User: My target is a leucine-rich repeat domain-containing protein from Emiliania huxleyi: MERWEGGEEEEEEGEEEGEEEEGPAYPIDEGGHALVPNGVIALEGGAFYECSTLTSITLPDSLTAIGDEAFNGCDYLTAVTLPDSLASISERAFGGCSALTSLTLPDSLTSGGGCRL

My starting binder is a nanobody: QVQLVESGGGLVQPGGSLRLSCAASGFTISSYFVGWFRQDPGKEREFVAALYDRLGLYAYADSVKGRFTISRDNAKNTLYLQMNNPKPEDTAVYYCARTSPGTFSRDTDSADYWGQGTQVTVSS

This is the structural model for those sequences.
């Protein structure tokens, strides 16, 4: 006696990679790694904002800019290799990256002994 | 010439607080990774904290996280270490350090200039 009606409600899940909220701009795999595809020229502002599952990332040689707060809140990110093509890193790009053990800026950003914004 | 001069060390009781200062000259601290290391007698220097404020990078050794705070005053070209709730194992000589341009590592080999150190003694 009971009848369940397949009333279809779409809103259940979907998730979606397009759902918005603050999900990462690029997928983070089960090991905490993200790959930014070849050809990407810039990480947008907040690309990995508060992505506490991110532990490592591969950045393409095409990348020239890292946007504001791109890795802000990546509490478990331990290292990042910045590509030689990088021409700018915006403010607070590594805010809250308390697990970083090292970071080397490419020479284009250290001319004059400092980082350019 | 690049110089780093630490001050503010001394005797502190457990649960108290102490602030160390590092006056920098010969470079602008906002343009470098700068930090604090410490050394017990007979041991190697160990990382305590570092910052690069433009990138929002503030890093702490696990043993001091939540108790120590690194900060800077750009107008005074001075780096600080606020030591809250110190413990006897925090007793050490504290060194201010600057890294090579563009580099940061928690190992001592990233530092190209060191201060002469200031002693902190936490009574037991």
């Amino acid at each position: 006696m009971e009848r369940w009606e397949g009333g279809e409600e779409e809103e259940e899940e979907g998730e979606e990679e397009g759902e918005e909220e603050e999900g990462p701009a690029y997928p983070i795999d089960e090991g905490g790694h993200a790959l930014v595809p070849n050809g990407v020229i810039a990480l947008e502002g907040g690309a990995f904002y508060e992505c506490s599952t991110l532990t490592s990332i591969t950045l393409p040689d095409s990348l020239t800019a890292i946007g504001d707060e791109a890795f802000n809140g990546c509490d478990y990110l331990t290292a990042v290799t910045l590509p030689d093509s990088l021409a700018s890193i915006s403010e607070r790009a590594f805010g809250g990256c308390s697990a970083l053990t090292s970071l080397t800026l490419p020479d284009s950003l250290t001319s004059g002994g400092g980082c350019r914004l | 010439q690049v110089q780093l001069v630490e001050s503010g060390g001394g005797l502190v009781q457990p649960g108290g607080s102490l602030r160390l200062s590092c006056a920098a000259s010969g470079f602008t601290i906002s343009s470098y990774f700068v930090g604090w290391f410490r050394q017990d007698p007979g041991k190697e220097r160990e990382f305590v904290a570092a910052l690069y404020d433009r990138l929002g990078l503030y890093a702490y050794a696990d043993s001091v996280k939540g108790r120590f705070t690194i900060s800077r005053d750009n107008a005074k070209n001075t780096l600080y270490l606020q030591m809250n709730n110190p413990k006897p194992e925090d007793t050490a000589v504290y060194y201010c350090a600057r890294t090579s341009p563009g580099t940061f590592s928690r190992d001592t080999d990233s530092a190209d200039y060191w201060g002469q150190g200031t002693q902190v003694t936490v009574s037991s």

Where does it sit?

Reply: On the target's C-terminal stretch, between I89 and L117, mostly loops with a short strand at S102 to T104 and a helical T110. All three CDRs make contact. Numbering is sequential along each chain, not an antibody scheme. Every structure and binding effect here is computed, not measured.

User: The first mutant carries Y58E and R106P. Binder Y58 has no steady contact, while R106 in CDR3 hydrogen-bonds to the backbone of target S98, L100 and T101 and rests against T101. How would you characterise the impact on the bound state?

Reply: It is predicted to be strongly destabilised, so the start remains the working design. No reliable pose emerges. Proline lacks both arginine's side-chain donors and a backbone NH, a likely cost, though Y58E may contribute.

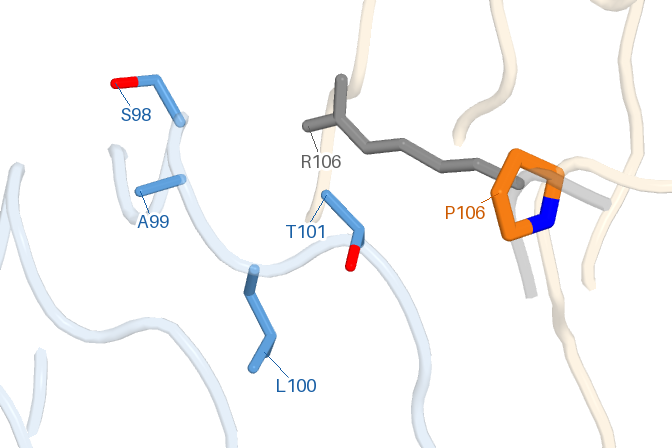
R106P near target S98 to T101, with the old side chain gray, the new one orange and the target blue. Each close-up shows one of several predicted models, with close polar atoms joined by dashes; some don't hold up in repeat predictions, and the text doesn't count them.

User: Next, S31Y and T103R. Binder S31 in CDR1 grazes target G113 and G114, and T103 in CDR3 grazes target L103 and T104. Is binding up, down or flat?

Reply: Up, by prediction, and this becomes the working design. Y31 makes a backbone-to-backbone hydrogen bond with target C115, while R103 still only brushes the same neighbours. The new bond may help anchor CDR1, but it does not use the tyrosine ring, and neither mutation can be credited alone.

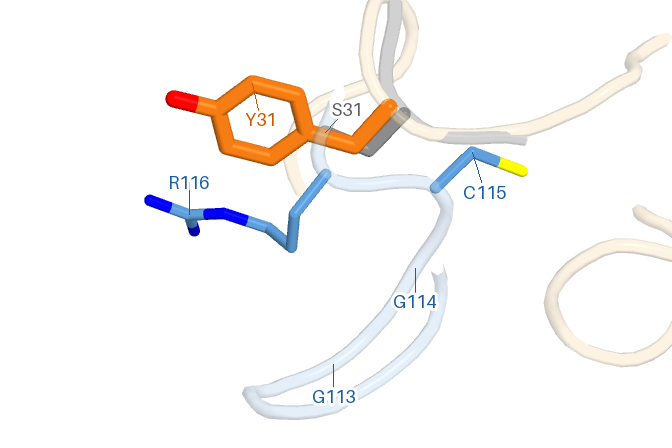
S31Y beside target G113 to R116.

User: Would Y32R, D53E and L55M tighten or loosen the grip? Binder Y32 lies on target G114 and bonds to its backbone. In CDR2, D53 skims target R92, and L55 nestles against I89, F94 and L117 while bonding to A93 through G95, backbone to backbone.

Reply: Loosen it greatly, the prediction says, so none is kept. The complex has no dependable model. Arginine may cover a glycine less well than a flat ring does, and flexible methionine may fit leucine's hydrophobic niche less snugly.

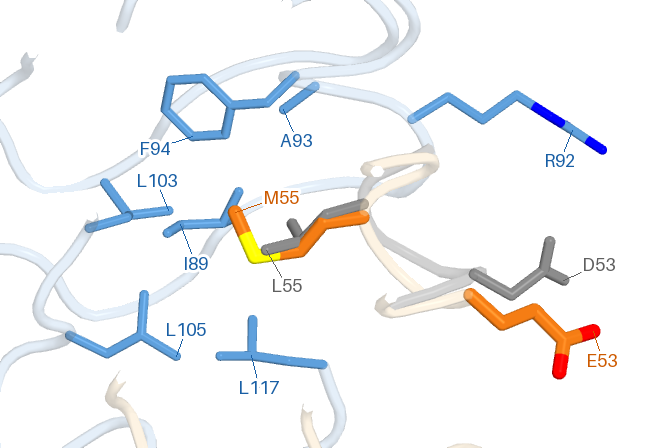
L55M and D53E among target I89, R92, F94 and L117.

User: Is R54N with G102P and R106T expected to keep, gain or lose binding? Binder R54 bonds to the backbone of target R92 and L117 and leans on L117. G102 pairs its backbone with target L105, and R106 holds target S98, L100 and T101.

Reply: Likely to lose a great deal, and the working design stands. No clear placement is found. Proline constrains the backbone just where CDR3 meets the target, and threonine lacks arginine's reach; either could be responsible.

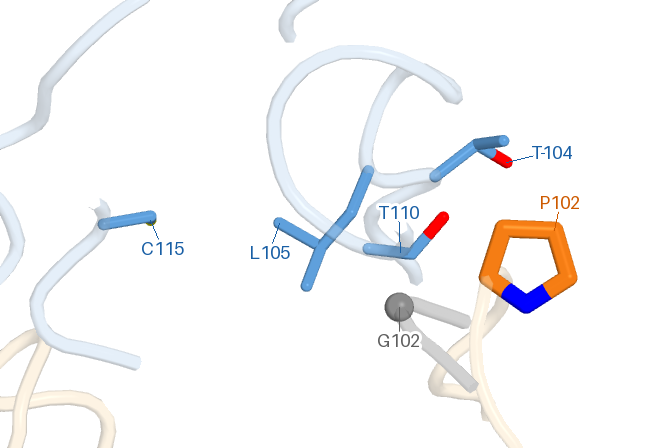
G102P near target T104, L105, T110 and C115.

User: I only have budget for mutants that improve binding. Binder G56 sits lightly against target R92 and F94 to G96. F104 covers target T101 to L103 and pairs with the L103 backbone. Does G56A with F104H qualify?

Reply: It doesn't; predicted binding falls sharply, with no trustworthy pose. Histidine is smaller and more polar than phenylalanine, probably a poorer cover for this strand, and even alanine's methyl might crowd the CDR2 turn.

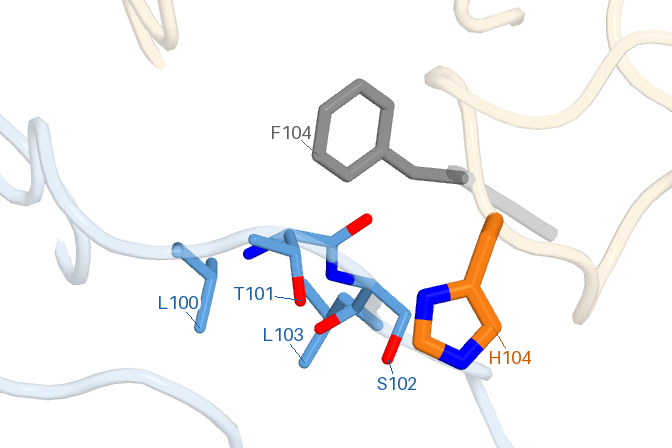
F104H overlaid on the earlier pose, beside target L100 to L103.

User: What about F104W with R106P? These replace the binder's ring on target T101 to L103 and its arginine bonded to S98, L100 and T101. What happens to the bound state?

Reply: It is heavily destabilised in the model, and both are dropped. The binder finds no settled position. Since R106P also appears in an earlier mutant that fares poorly, this says little about whether tryptophan itself could fit.

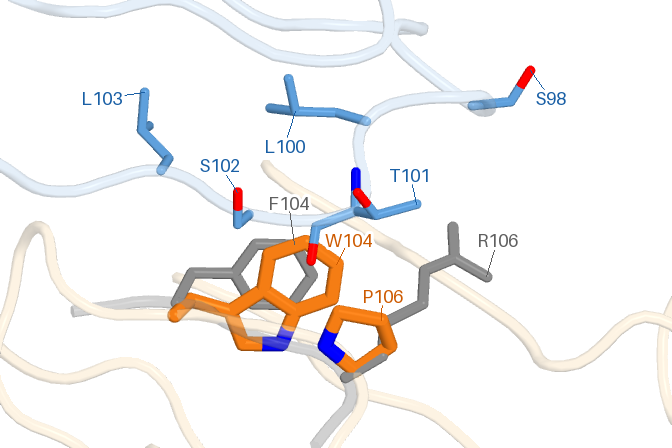
F104W and R106P overlaid on the earlier pose, near target S98 and L100 to L103.

User: Now F33V and R103N. In the working design, binder F33 rests on target C115, and R103 only brushes target L103 and T104. Up, down or flat?

Reply: Far down, as computed, so neither carries forward. There is no convincing pose to inspect. Binder position 103 makes little contact as either threonine or arginine, so I suspect the shrinking of F33, which removes hydrophobic surface and may disturb the neighbouring loops.

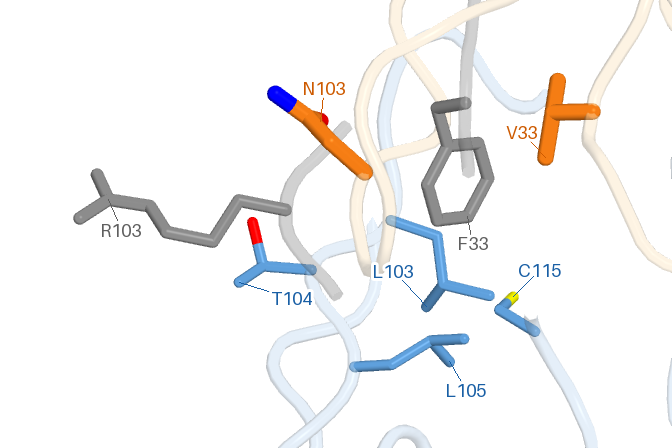
R103N and F33V near target L103 to L105 and C115.

User: Binder S105 is in slight contact with target T101 and S102, next to R106 and its bonds to S98, L100 and T101. Would S105H with R106L tighten or loosen the hold?

Reply: It is expected to loosen considerably, leaving the working design unchanged. The docking becomes uncertain. Leucine keeps a backbone NH but has no side-chain donors, which hints that arginine's polar tip matters, although the bulkier histidine could also interfere.

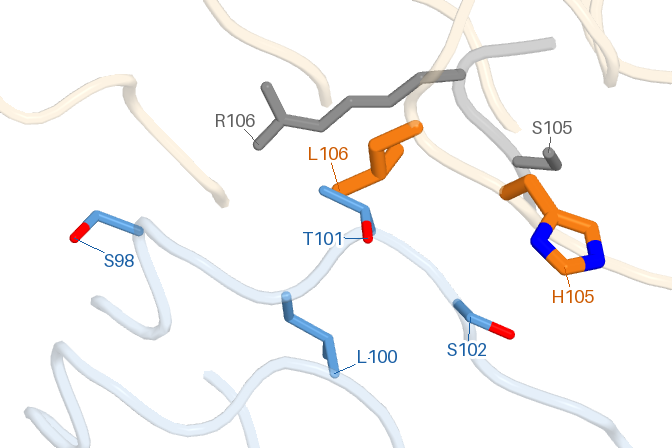
R106L and S105H beside target S98 and L100 to S102.

User: Take Y31N, R54F and Y58H. Binder Y31 pairs with the backbone of target C115, R54 bonds to target R92 and L117 and leans on L117, and Y58 has no lasting contact. Keep, gain or lose?

Reply: A gain is predicted, and all three enter the working design. N31 retains the C115 bond. F54 keeps the backbone bond to R92 and gives up the one to L117, but now lies against target S90 and E91 as well as L117. H58 grazes target C97 and S98, and binder F33 loses its contact with C115. The ring's broader packing is a plausible reason, though it is not isolated.

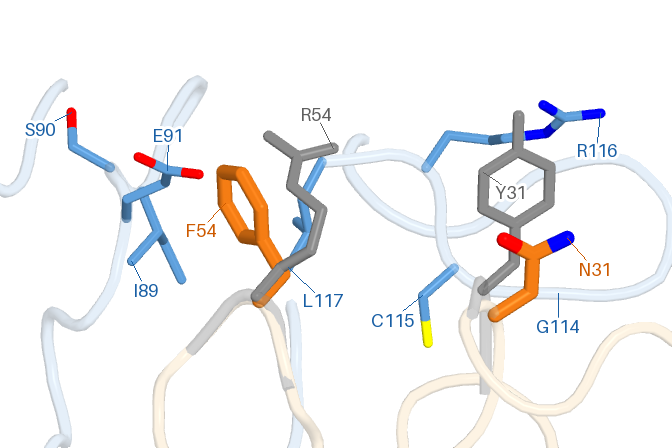
R54F and Y31N with target I89 to E91 and G114 to L117.

User: Binder P101 in CDR3 rests on target G114, and F104 spans target L100 to L103. If only better binding earns a place, does P101W with F104I qualify?

Reply: It doesn't; computed binding is much weaker, and no firm pose results. Tryptophan may be too large for proline's spot and leave the loop less rigid, while branched isoleucine cannot offer the strand a flat face.

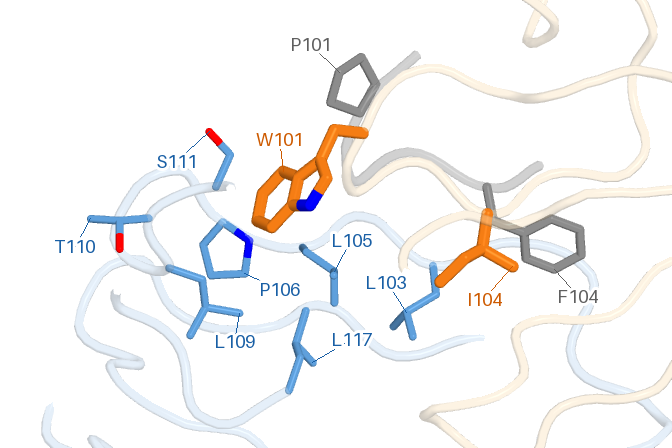
P101W and F104I near target L103, L105, T110 and L117.

User: How do Y52R and A59P affect the bound state? Binder Y52 lies against target C115 and L117, and A59 lightly meets target C97, S98 and L100.

Reply: The prediction is a major destabilisation, so both are set aside. No credible arrangement appears. Arginine would bring a charge to a nonpolar patch, and proline could distort the binder strand leaving CDR2.

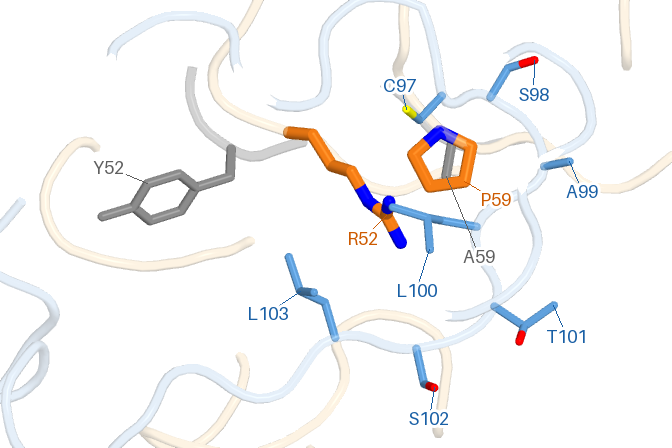
Y52R and A59P overlaid on the earlier pose, with target C97 to L103.

User: Consider F54G, L55R and G102S. Binder F54 covers target S90, E91 and L117, L55 sits among target I89, F94 and L117, and G102 bonds to the backbone of target L105. Up, down or flat?

Reply: Steeply down in the model, and the working design stays. The pose is unresolved. Removing the ring and putting a charge among hydrophobic residues probably undoes CDR2's packing; serine may also crowd CDR3.

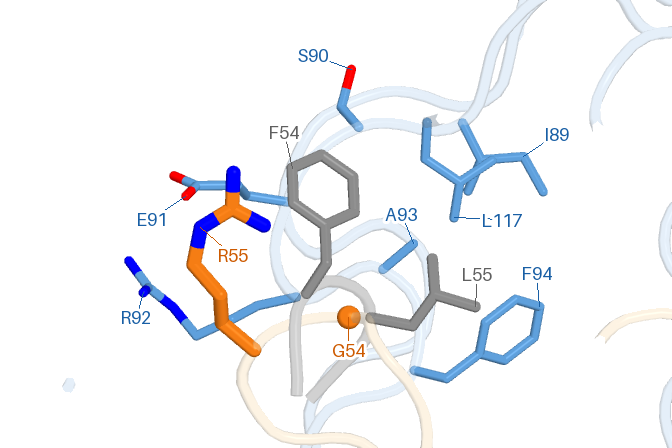
L55R and F54G overlaid on the earlier pose, near target I89 to F94 and L117.

User: Would N31D and Y52F tighten or loosen the grip? Binder N31 has the backbone bond to target C115, and Y52 lies on target C115 and L117.

Reply: Tighten it, according to the prediction, making this the working design. D31 and F52 keep the same partners, so the contacts do not explain the gain. Dropping the hydroxyl may suit the nonpolar patch, but that is a guess.

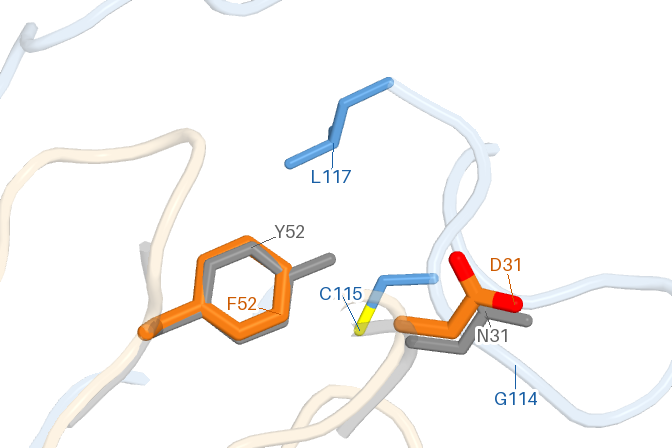
Y52F and N31D beside target G114, C115 and L117.

User: Next come D31T, F33D and G56H. Binder D31 bonds to target C115, F33 now rests on target L103 and L105, and G56 skims target R92 and F94 to G96. Is binding expected to hold, rise or fall?

Reply: It is expected to fall a long way, so none is adopted. The model cannot place the binder with confidence. Aspartate against leucines is unfavourable, and histidine may not fit where glycine does. Binder position 31 accepts varied side chains, making threonine a weaker suspect.

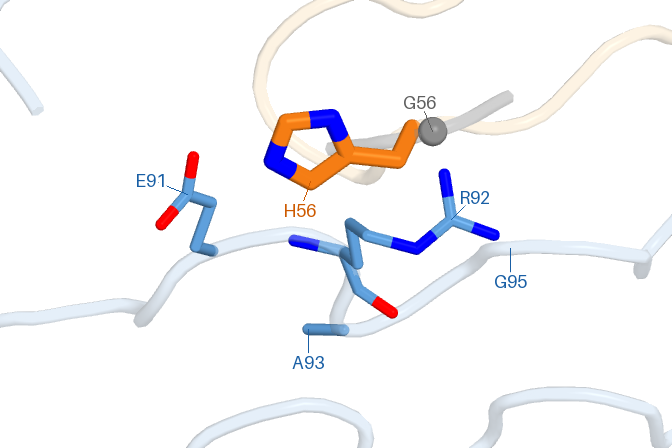
G56H overlaid on the earlier pose, near target E91 to A93 and G95.

User: Binder D31 pairs with target C115, L57 lies against target C97 and L100, and P101 now rests on target G113. Does a mutant with D31G, L57R and P101V merit my budget?

Reply: It doesn't; predicted binding drops markedly, without a reliable pose. Arginine is a poor match for L57's hydrophobic partners, and gaining glycine while losing proline could make CDR1 and CDR3 floppier.

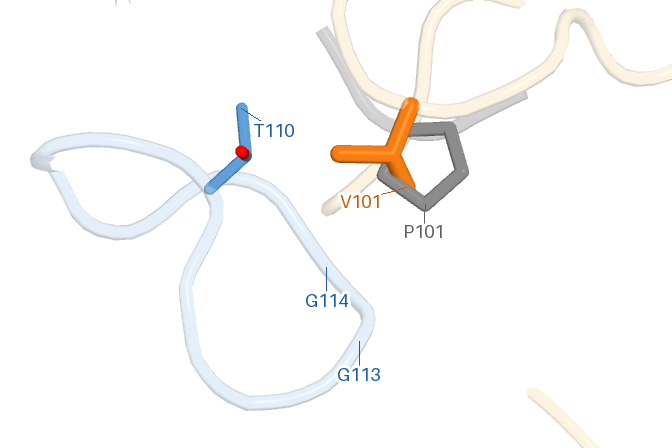
P101V overlaid on the earlier pose, near target T110, G113 and G114.

User: What do L55I and R106Y do to the bound state? Binder L55 fits among target I89, F94 and L117, and R106 bonds to the backbone of target S98, L100 and T101.

Reply: They are predicted to destabilise it severely, and are not kept. No well-defined complex emerges. Tyrosine probably cannot reproduce arginine's hydrogen bonds. Isoleucine branches closer to the backbone than leucine and might fit badly, but its share is unknown.

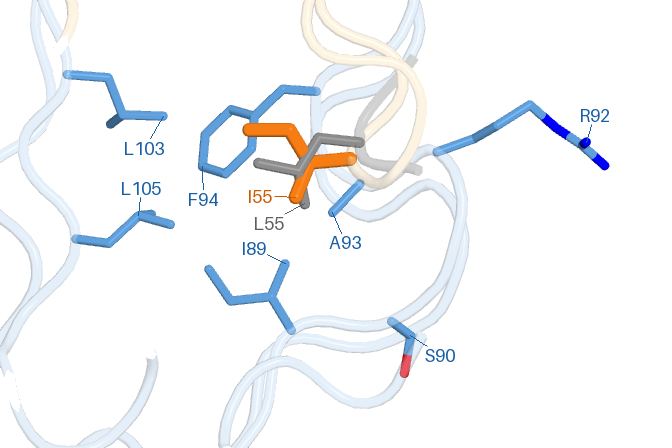
L55I among target I89, A93, F94, L103 and L105.

User: And P101Y with F104T? Binder P101 touches target G113, and F104 covers target T101 to L103. Up, down or flat?

Reply: Well down, by prediction, so the working design is unchanged. The pose is again uncertain. Threonine gives up most of the ring's packing surface, and tyrosine may cost the loop the shape that proline gives it.

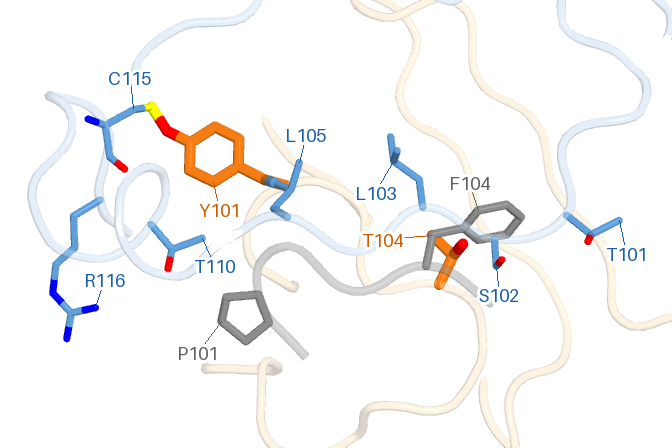
F104T and P101Y near target T101 to L103, L105 and C115.

User: Which design is best overall, and what does this target want?

Reply: The best carries S31D, Y52F, R54F, Y58H and T103R, and is predicted to bind far better than the start, with a confidently modelled interface: QVQLVESGGGLVQPGGSLRLSCAASGFTISDYFVGWFRQDPGKEREFVAALFDFLGLHAYADSVKGRFTISRDNAKNTLYLQMNNPKPEDTAVYYCARTSPGRFSRDTDSADYWGQGTQVTVSS

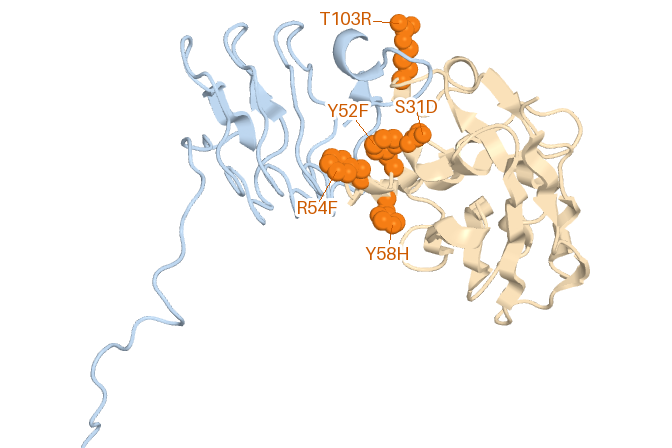
The final complex, with the target pale blue, the binder pale orange and side chains that differ from the start as orange spheres.

The predictions favor backbone pairing supported by hydrophobic packing. Binder positions 31, 54, 55, 60, 102, 104 and 106 all bond to the target main chain through their own. CDR2 does best with phenylalanine at 52 and 54 and leucine at 55 and 57, covering target I89, F94, L100, C115 and L117. CDR1 keeps aromatic Y32 on target G113 and G114, and F33 on target L103 and L105. CDR3 keeps rigid P101, minimal G102, the F104 ring along the target strand, and R106 donating hydrogen bonds to the backbone of target S98 and L100.

Binder positions 31, 58 and 103 allow some variety. The predictions argue against charges in the hydrophobic contacts, side chains at G56 or G102, and replacing P101, F104 or R106. Every mutant combines mutations, so these preferences for single positions remain inferences.